# Reshaping a nanobody for a Nocardia stercoris kinase

The starting design is a 121-residue nanobody with no confidently predicted position on its target, a serine/threonine protein kinase from Nocardia stercoris. The target sequence may represent just one domain.

Target: MAAAGPAEASTAWGAASVCGSGYWPLDQHSLGISTVYLAYNGSTDCVVNWLDTAHEGQRTFLGADVETAALRQDDYDFYYHYAGPVRLNAPGQCIYWGGMVGTDANHLSGNWQSGASHCN

Starting nanobody: QVQLVESGGGLVQAGDSLRLSCAASGLTGSIIAMGWFRQAPGREREFVASISSSGRTIYGTDSVKGRFAISRDNAKNTMYLQMNSLKPEDTAVYYCAAFIRDSGGKYRDYWGQGTQVTVSS

Co-folded model of the target and the binder:
Amino acid sequence: MAAAGPAEASTAWGAASVCGSGYWPLDQHSLGISTVYLAYNGSTDCVVNWLDTAHEGQRTFLGADVETAALRQDDYDFYYHYAGPVRLNAPGQCIYWGGMVGTDANHLSGNWQSGASHCN
Amino acid sequence: QVQLVESGGGLVQAGDSLRLSCAASGLTGSIIAMGWFRQAPGREREFVASISSSGRTIYGTDSVKGRFAISRDNAKNTMYLQMNSLKPEDTAVYYCAAFIRDSGGKYRDYWGQGTQVTVSS
């Protein structure tokens, strides 16, 4: 597959592209060997957790999550590239977004969730 | 009527610095995020850096993140890219882009016309 435009040349825009049409990257947080990306399209928040270049292609436990007080979407499994996309449409509510990375669910090298953020 | 106008490009020598500016006008709503992209001849356009309305910054590659700094003046609706330690591989047309929520609540992308940066060895 040929590399596509700016989204394929940058992981932040790659994550926004995985989220779908119209997503713009708004924030990110490093977990060391992966980075959690937050993107938004004007209605829906989306989270992707993507391995760094050195670890991409290696089977790795990865998780991505996005939640409000009432709702949660998450994706936790063994992946070679990224976890997610996970999406939540929660107008008028703050979200919490995050992810995890490790050798398995019980041996994490990174685990993080934001405080209340992106309160539409 | 939203317009993004880049300025500050030019011809410089390797090791020099430049500061790019992107001024937004014609706004009927609010800027959610702004960013810089670049395209060298024969190459695909690549993401350089972005800054959200809350001041969160994102950089495209590690080589840019040590040398370039993005900033924003909300009072002037202007974004800046400070480019230090320029290298010939930074030669490109630099484009400003913005993610804007209009007065009707719709979100749209806007793009400038670009400004040329040329770094000679």
């Amino acid at each position: 597959m040929a590399a596509a435009g700016p989204a394929e040349a940058s992981t932040a825009w790659g994550a926004a592209s995985v989220c779908g049409s119209g997503y713009w990257p708004l924030d990110q947080h490093s977990l060391g060997i992966s980075t959690v990306y937050l993107a938004y399209n004007g209605s829906t928040d989306c989270v992707v957790n993507w391995l760094d270049t050195a670890h991409e292609g290696q089977r790795t436990f990865l998780g991505a999550d996005v939640e409000t007080a009432a709702l949660r979407q998450d994706d936790y499994d063994f992946y070679y590239h990224y976890a997610g996309p996970v999406r939540l449409n929660a107008p008028g509510q703050c979200i919490y977004w995050g992810g995890m990375v490790g050798t398995d669910a019980n041996h994490l090298s990174g685990n993080w969730q934001s405080g209340a953020s992106h309160c539409n | 009527q939203v317009q993004l106008v880049e300025s500050g490009g030019g011809l410089v020598q390797a090791g020099d610095s430049l500061r790019l500016s992107c001024a937004a006008s014609g706004l009927t709503g609010s800027i959610i995020a702004m960013g810089w992209f670049r395209q060298a001849p024969g190459r695909e356009r690549e993401f350089v850096a972005s800054i959200s309305s809350s001041g969160r910054t994102i950089y495209g590659t590690d080589s840019v993140k040590g040398r370039f700094a993005i900033s924003r003046d909300n009072a002037k609706n202007t974004m800046y890219l400070q480019m230090n330690s320029l290298k010939p591989e930074d030669t490109a047309v630099y484009y400003c882009a913005a993610f804007i929520r209009d007065s009707g609540g719709k979100y749209r992308d806007y793009w400038g016309q670009g400004t040329q940066v040329t770094v000679s060895s």

Every structure and every effect on binding described here is computed, not measured. Residues are numbered sequentially along each chain, and CDR1, CDR2 and CDR3 are the nanobody's binding loops.

## The CDR2 and CDR3 loops

Round 1 combines p.Arg56Thr, p.Thr57Lys and p.Ile58Phe in CDR2 with p.Phe99Leu in CDR3. Incorporating them is predicted to reduce affinity. Neither this variant nor the start settles into a reliable pose, so contacts cannot explain the difference. The starting design stays.

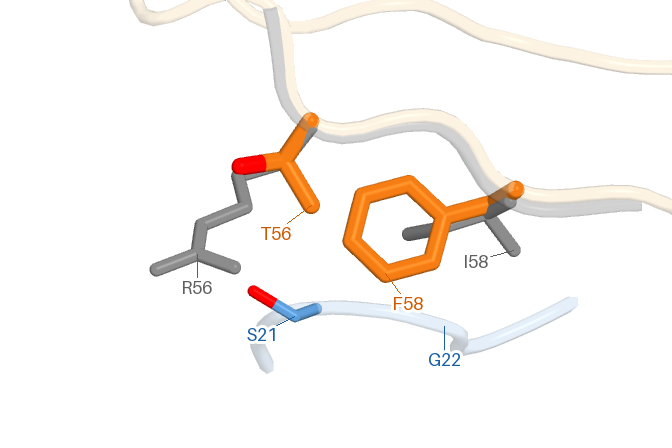
p.Ile58Phe and p.Arg56Thr near target Ser21 and Gly22, with the old binder overlaid on the new pose (old side chains gray, new ones orange, target residues blue). Throughout, dashed lines are the polar contacts of just the one model drawn; the description keeps to bonds found in a majority of the models.

Round 2 pairs p.Phe99Leu with p.Tyr107Gly, both in CDR3. Once they are made, the binder is expected to grip the target more tightly than the start does. A defined pose emerges: Leu99 rests against the target's Trp24, Tyr40 and Asn41, and the backbone of Gly107 forms a hydrogen bond with that of target Gly42. Leucine suits an aromatic surface, and losing the bulky tyrosine may let the two backbones meet, although the effects cannot be separated. Both mutations are carried forward.

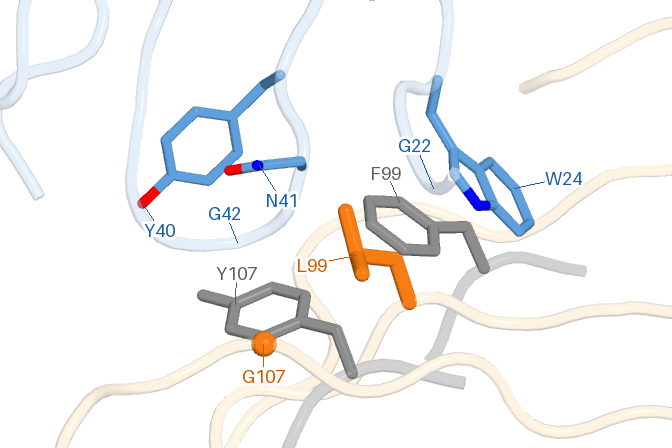
p.Phe99Leu and p.Tyr107Gly beside target Trp24, Tyr40, Asn41 and Gly42.

## Around target Trp24 and Asp27

In round 3, p.Gly35Tyr in CDR1 and p.Arg56Glu in CDR2 greatly weaken predicted binding relative to the best design so far. The binder's Gly35 only grazed target Trp24, while its Arg56 formed a salt bridge with target Asp27. The variant has no dependable pose. Glutamate could repel Asp27, and tyrosine may not fit where glycine sat. The pair is dropped.

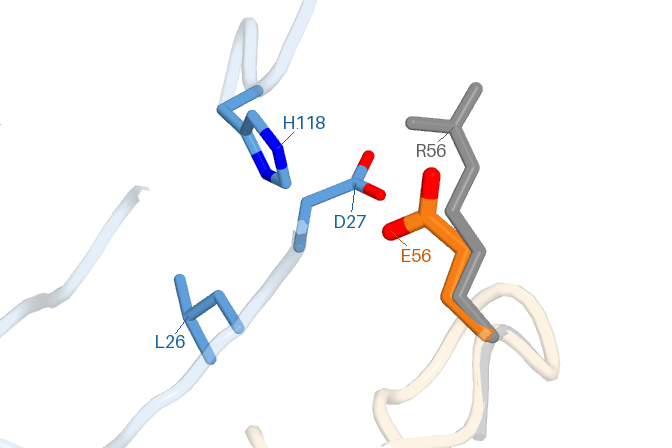
p.Arg56Glu overlaid on the earlier pose, near target Leu26, Asp27 and His118.

Round 4 makes p.Leu99Thr alone. Carrying it, the binder is predicted to bind far worse than the best design so far. Leu99 lay against target Trp24, Tyr40 and Asn41, and with threonine the pose becomes uncertain. A shorter, more polar side chain probably cannot cover those aromatic rings. Leucine stays.

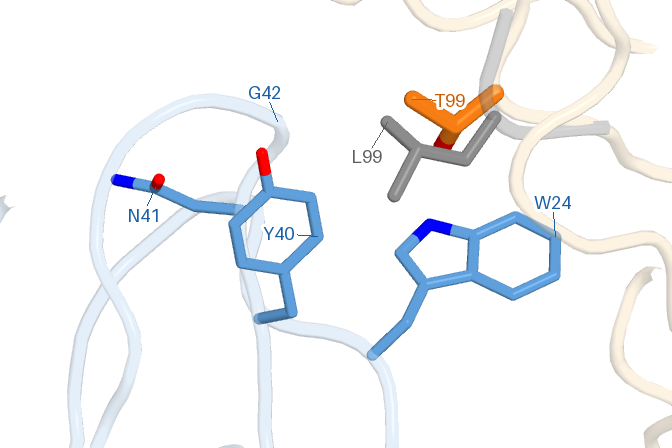
p.Leu99Thr overlaid on the earlier pose, near target Trp24, Tyr40 and Asn41.

Round 5 tries p.Ala97Val in CDR3, and the computed verdict is reduced binding. Ala97 already sits against target Trp24, and the valine variant cannot be placed with confidence. Two extra methyl groups may crowd a close fit, so added hydrophobic bulk is not automatically helpful. Alanine is retained.

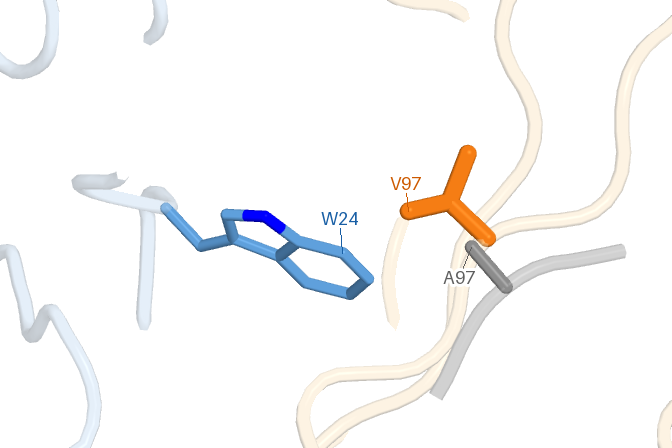
p.Ala97Val beside target Trp24.

## CDR2 and the strand from target Pro25 to Gln28

Round 6 tests p.Ile58Phe by itself. Incorporating it is predicted to boost affinity greatly. Ile58 touched target Pro25 and Leu26; phenylalanine keeps both and also reaches Ala12 and Asp27. Its broad ring seems to span the nonpolar surface between the target's helix and strand. Elsewhere, binder Ser52 now meets target Leu26, while binder Arg101 gives up a hydrogen bond to target Tyr40. The mutation is kept. It was also part of round 1, which shows how a combination can hide a useful change.

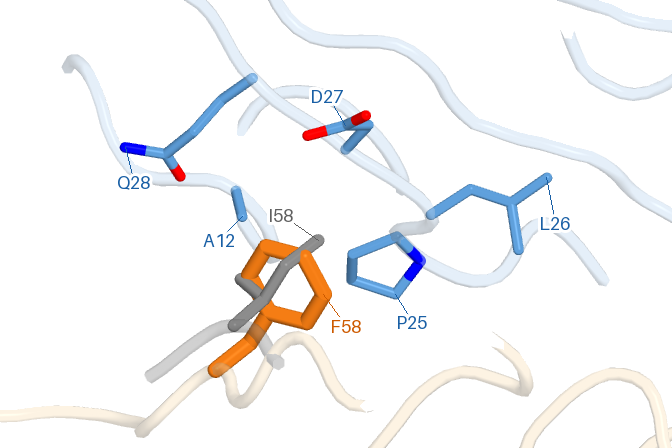
p.Ile58Phe beside target Ala12, Pro25, Leu26 and Asp27.

Round 7 brings p.Ser52Thr and p.Phe58Asn in CDR2, with p.Leu99Met and p.Gly107Asp in CDR3. Once they are made, the binder is expected to hold the target far more loosely than the best design so far. All four original residues made contacts, and the variant has no reliable pose. Asparagine offers little of Phe58's nonpolar surface, and aspartate might obstruct the backbone's approach to target Gly42, but no single cause is isolated. The set is discarded.

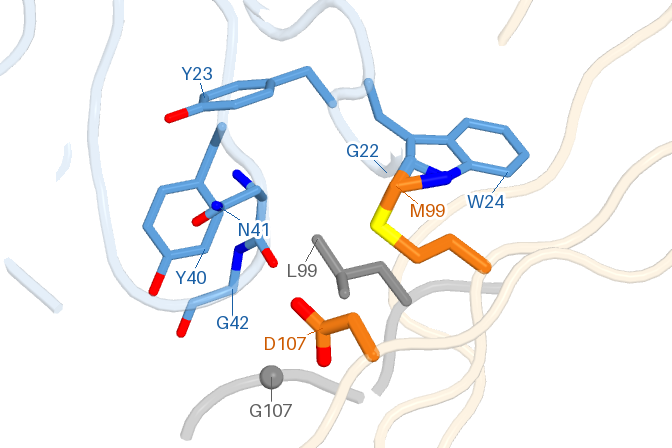
p.Leu99Met and p.Gly107Asp near target Trp24, Tyr40, Asn41 and Gly42.

In round 8, p.Ile32Val in CDR1, p.Phe58Ile, p.Ala98Asn and p.Leu99Val together weaken modelled binding sharply. Binder Ile32 leaned on target Tyr40, and binder Ala98 just brushed target Trp24. Now no pose is convincing. Shrinking positions 32, 58 and 99 plausibly thins the packing across all three loops. Since Ile58 supported a pose earlier, that reversal is unlikely to be the whole explanation. None is kept.

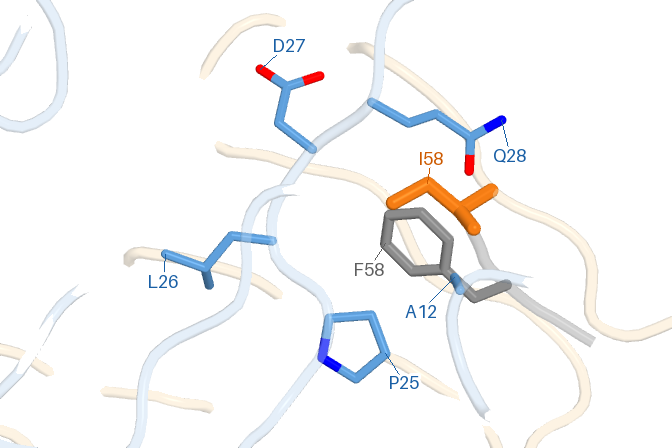
p.Phe58Ile near target Ala12, Pro25, Leu26 and Asp27.

Round 9 introduces p.Phe58Leu and p.Ala98Leu. Carrying them, the binder is predicted to bind much worse than the best design so far. The pose shifts: Leu58 contacts target Pro25 through Gln28 but misses Ala12, and Leu98 hardly touches target Trp24, just as alanine did.

The binder's Phe47 gains contact with target Pro25, and its Arg101 forms hydrogen bonds to target Tyr40 and the Asn120 backbone. However, binder Ser50, Ser52 and Leu99 lose their packing against target Trp24, Leu26 and Asn41, respectively. The new contacts apparently do not make up for the old fit, and both mutations are dropped.

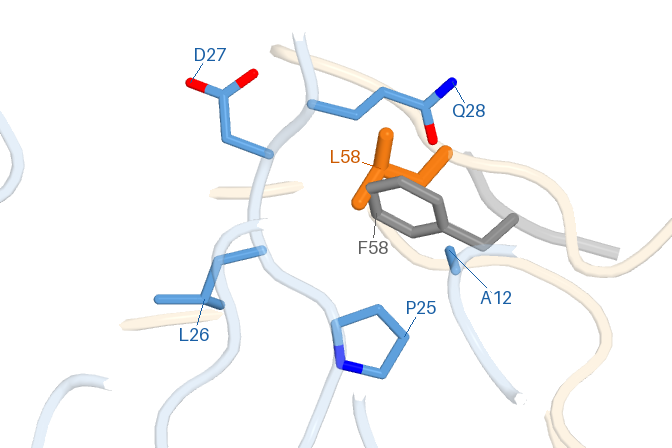
p.Phe58Leu beside target Ala12, Pro25, Leu26, Asp27 and Gln28.

Round 10 makes only p.Ser52Tyr, and the predicted verdict is greatly reduced binding. The small Ser52 nestled against target Leu26, whereas the tyrosine variant finds no clear pose. There is probably too little room for a ring between CDR2 and this strand. Serine stays.

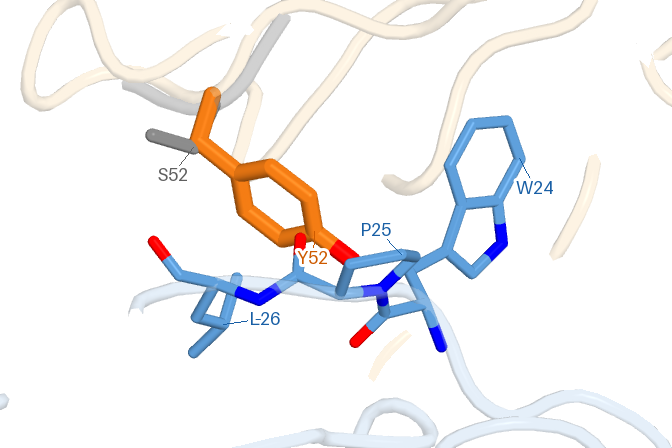
p.Ser52Tyr overlaid on the earlier pose, near target Trp24, Pro25 and Leu26.

## The loops facing target Leu26, His118 and Asn120

Round 11 combines p.Ser52Ala, p.Ser54Asp and p.Phe58Ser in CDR2 with p.Arg101Gly in CDR3. Incorporating them is expected to reduce affinity steeply. Binder Ser54 had skimmed target Leu26, and binder Arg101 had rested on target Asn120. The variant lacks a trustworthy pose. Removing two large side chains and adding a negative charge in the vicinity of target Asp27 could each contribute. Nothing is carried forward.

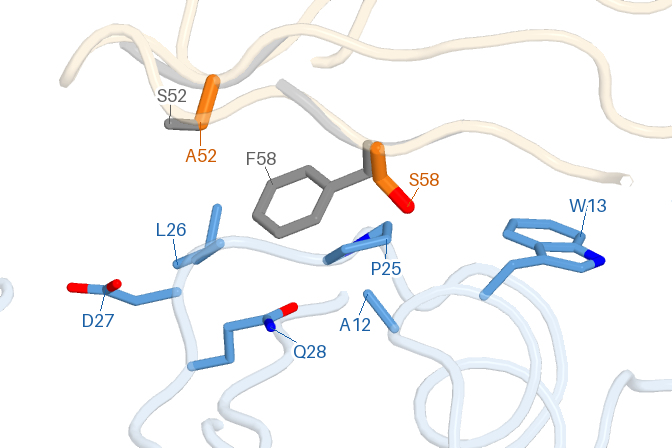
p.Phe58Ser and p.Ser52Ala overlaid on the earlier pose, near target Ala12, Pro25, Leu26 and Asp27.

Round 12 joins p.Ile32Glu in CDR1 to p.Ser54Phe, p.Arg56Thr and p.Thr57Lys in CDR2. Once they are made, the binder is predicted to grip more tightly than the best design so far. Glu32 preserves isoleucine's contact with target Tyr40 and adds a hydrogen bond to target His118. Phe54 covers target Leu26, Asp27, Leu38, Ser117 and His118, where serine scarcely reached Leu26.

Thr56 replaces arginine's salt bridge to target Asp27 with a hydrogen bond, and position 57 makes no consistent contact before or after. Binder Ser50 trades packing on target Trp24 for a hydrogen bond to target Trp13. The wider footprint is a plausible source of the gain, though no one mutation can take the credit. All four are kept.

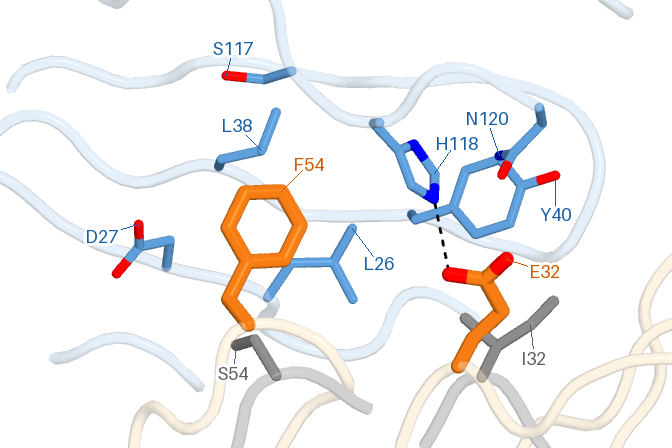
p.Ser54Phe and p.Ile32Glu beside target Leu26, Leu38, Tyr40, Ser117 and His118.

In round 13, p.Phe58Thr and p.Arg101Leu strongly weaken predicted binding. Leu101 still lies on target Asn120, but Thr58 holds none of the ring's contacts, and the binder moves. Its Lys57 forms a salt bridge with target Asp27, and its Tyr59 meets target Ala12. Meanwhile, Glu32 stops packing against target His118, and Phe54 leaves target Leu38 and Ser117. This suggests that Phe58 helps position the rest of the interface, although the change at 101 may also matter. The pair is set aside.

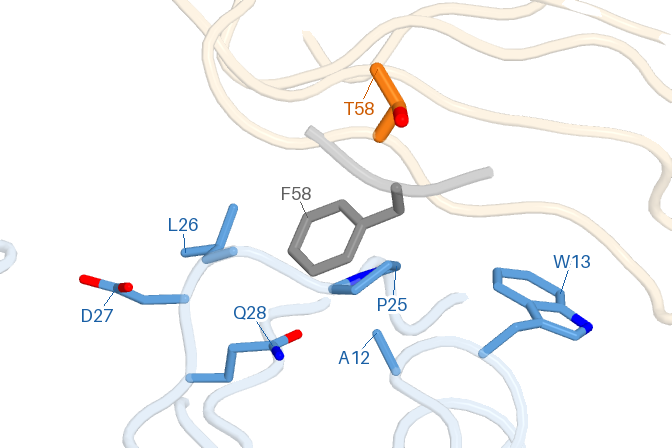
p.Phe58Thr near target Ala12, Pro25, Leu26 and Asp27.

## Binder position 58 and the face of target Trp24

Round 14 pairs p.Phe58Arg with p.Leu99Phe. Carrying them, the binder is expected to bind far worse than the best design so far. Both original residues were closely packed, and the variant's placement is uncertain. Arginine brings a charge to the largely nonpolar patch around target Pro25, while phenylalanine may be too bulky beside target Trp24 and Tyr40. Neither is adopted.

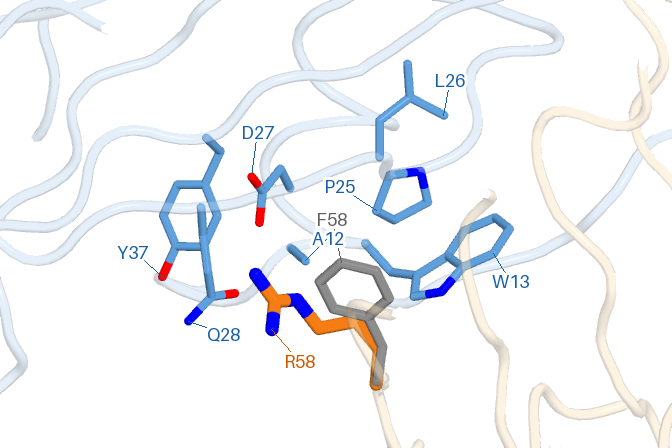
p.Phe58Arg overlaid on the earlier pose, near target Ala12, Pro25, Leu26 and Asp27.

Round 15 makes p.Ala33Phe in CDR1, along with p.Thr56Met, p.Phe58Tyr and p.Ala97Ile. The computed verdict is much weaker binding, and no dependable pose remains. Binder Ala33 and Ala97 both sat against target Trp24, so enlarging them probably causes crowding, in line with round 5. Methionine also lacks the hydroxyl that Thr56 offers target Asp27. The effect of tyrosine at 58 cannot be judged separately. All four are discarded.

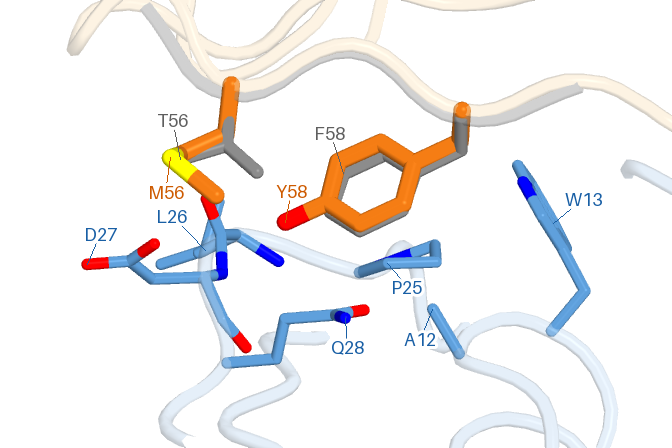
p.Phe58Tyr and p.Thr56Met overlaid on the earlier pose, near target Ala12, Pro25, Leu26 and Asp27.

## What this target asks of a binder

The best design overall comes from round 12. It carries p.Ile32Glu, p.Ser54Phe, p.Arg56Thr, p.Thr57Lys, p.Ile58Phe, p.Phe99Leu and p.Tyr107Gly, has a confidently modelled interface, and is predicted to bind far better than the start.

Final nanobody: QVQLVESGGGLVQAGDSLRLSCAASGLTGSIEAMGWFRQAPGREREFVASISSFGTKFYGTDSVKGRFAISRDNAKNTMYLQMNSLKPEDTAVYYCAALIRDSGGKGRDYWGQGTQVTVSS

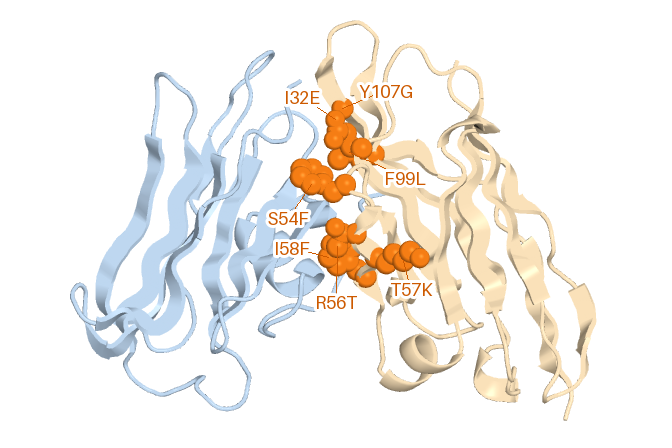
The whole final complex, with the target pale blue, the binder pale orange and side chains that differ from the start shown as orange spheres.

The predictions favor a close fit around target Trp24: small alanines at binder positions 33 and 97, leucine at 99, and a hydrogen bond from binder Asp109. Nearby, glycine at 107 pairs with the backbone of target Gly42. The binder's framework residues Phe37 and Phe47 pack against target Trp13, to which its Ser50 forms a hydrogen bond.

Along target Pro25 to Asp27, the clearest predicted preference is phenylalanine at binder position 58. Position 52 suits a small serine, which bonds to the backbone of target Leu26, and position 56 suits a hydrogen-bond donor facing target Asp27. Binder Phe54 and Glu32 extend the interface to target His118, though they are supported only as part of a group.

The predictions argue against extra bulk at binder positions 52 and 97, a short polar residue at 99, and giving up the phenylalanine at 58. More tentatively, they disfavor crowding target Trp24 from CDR1 and placing negative charge near target Asp27.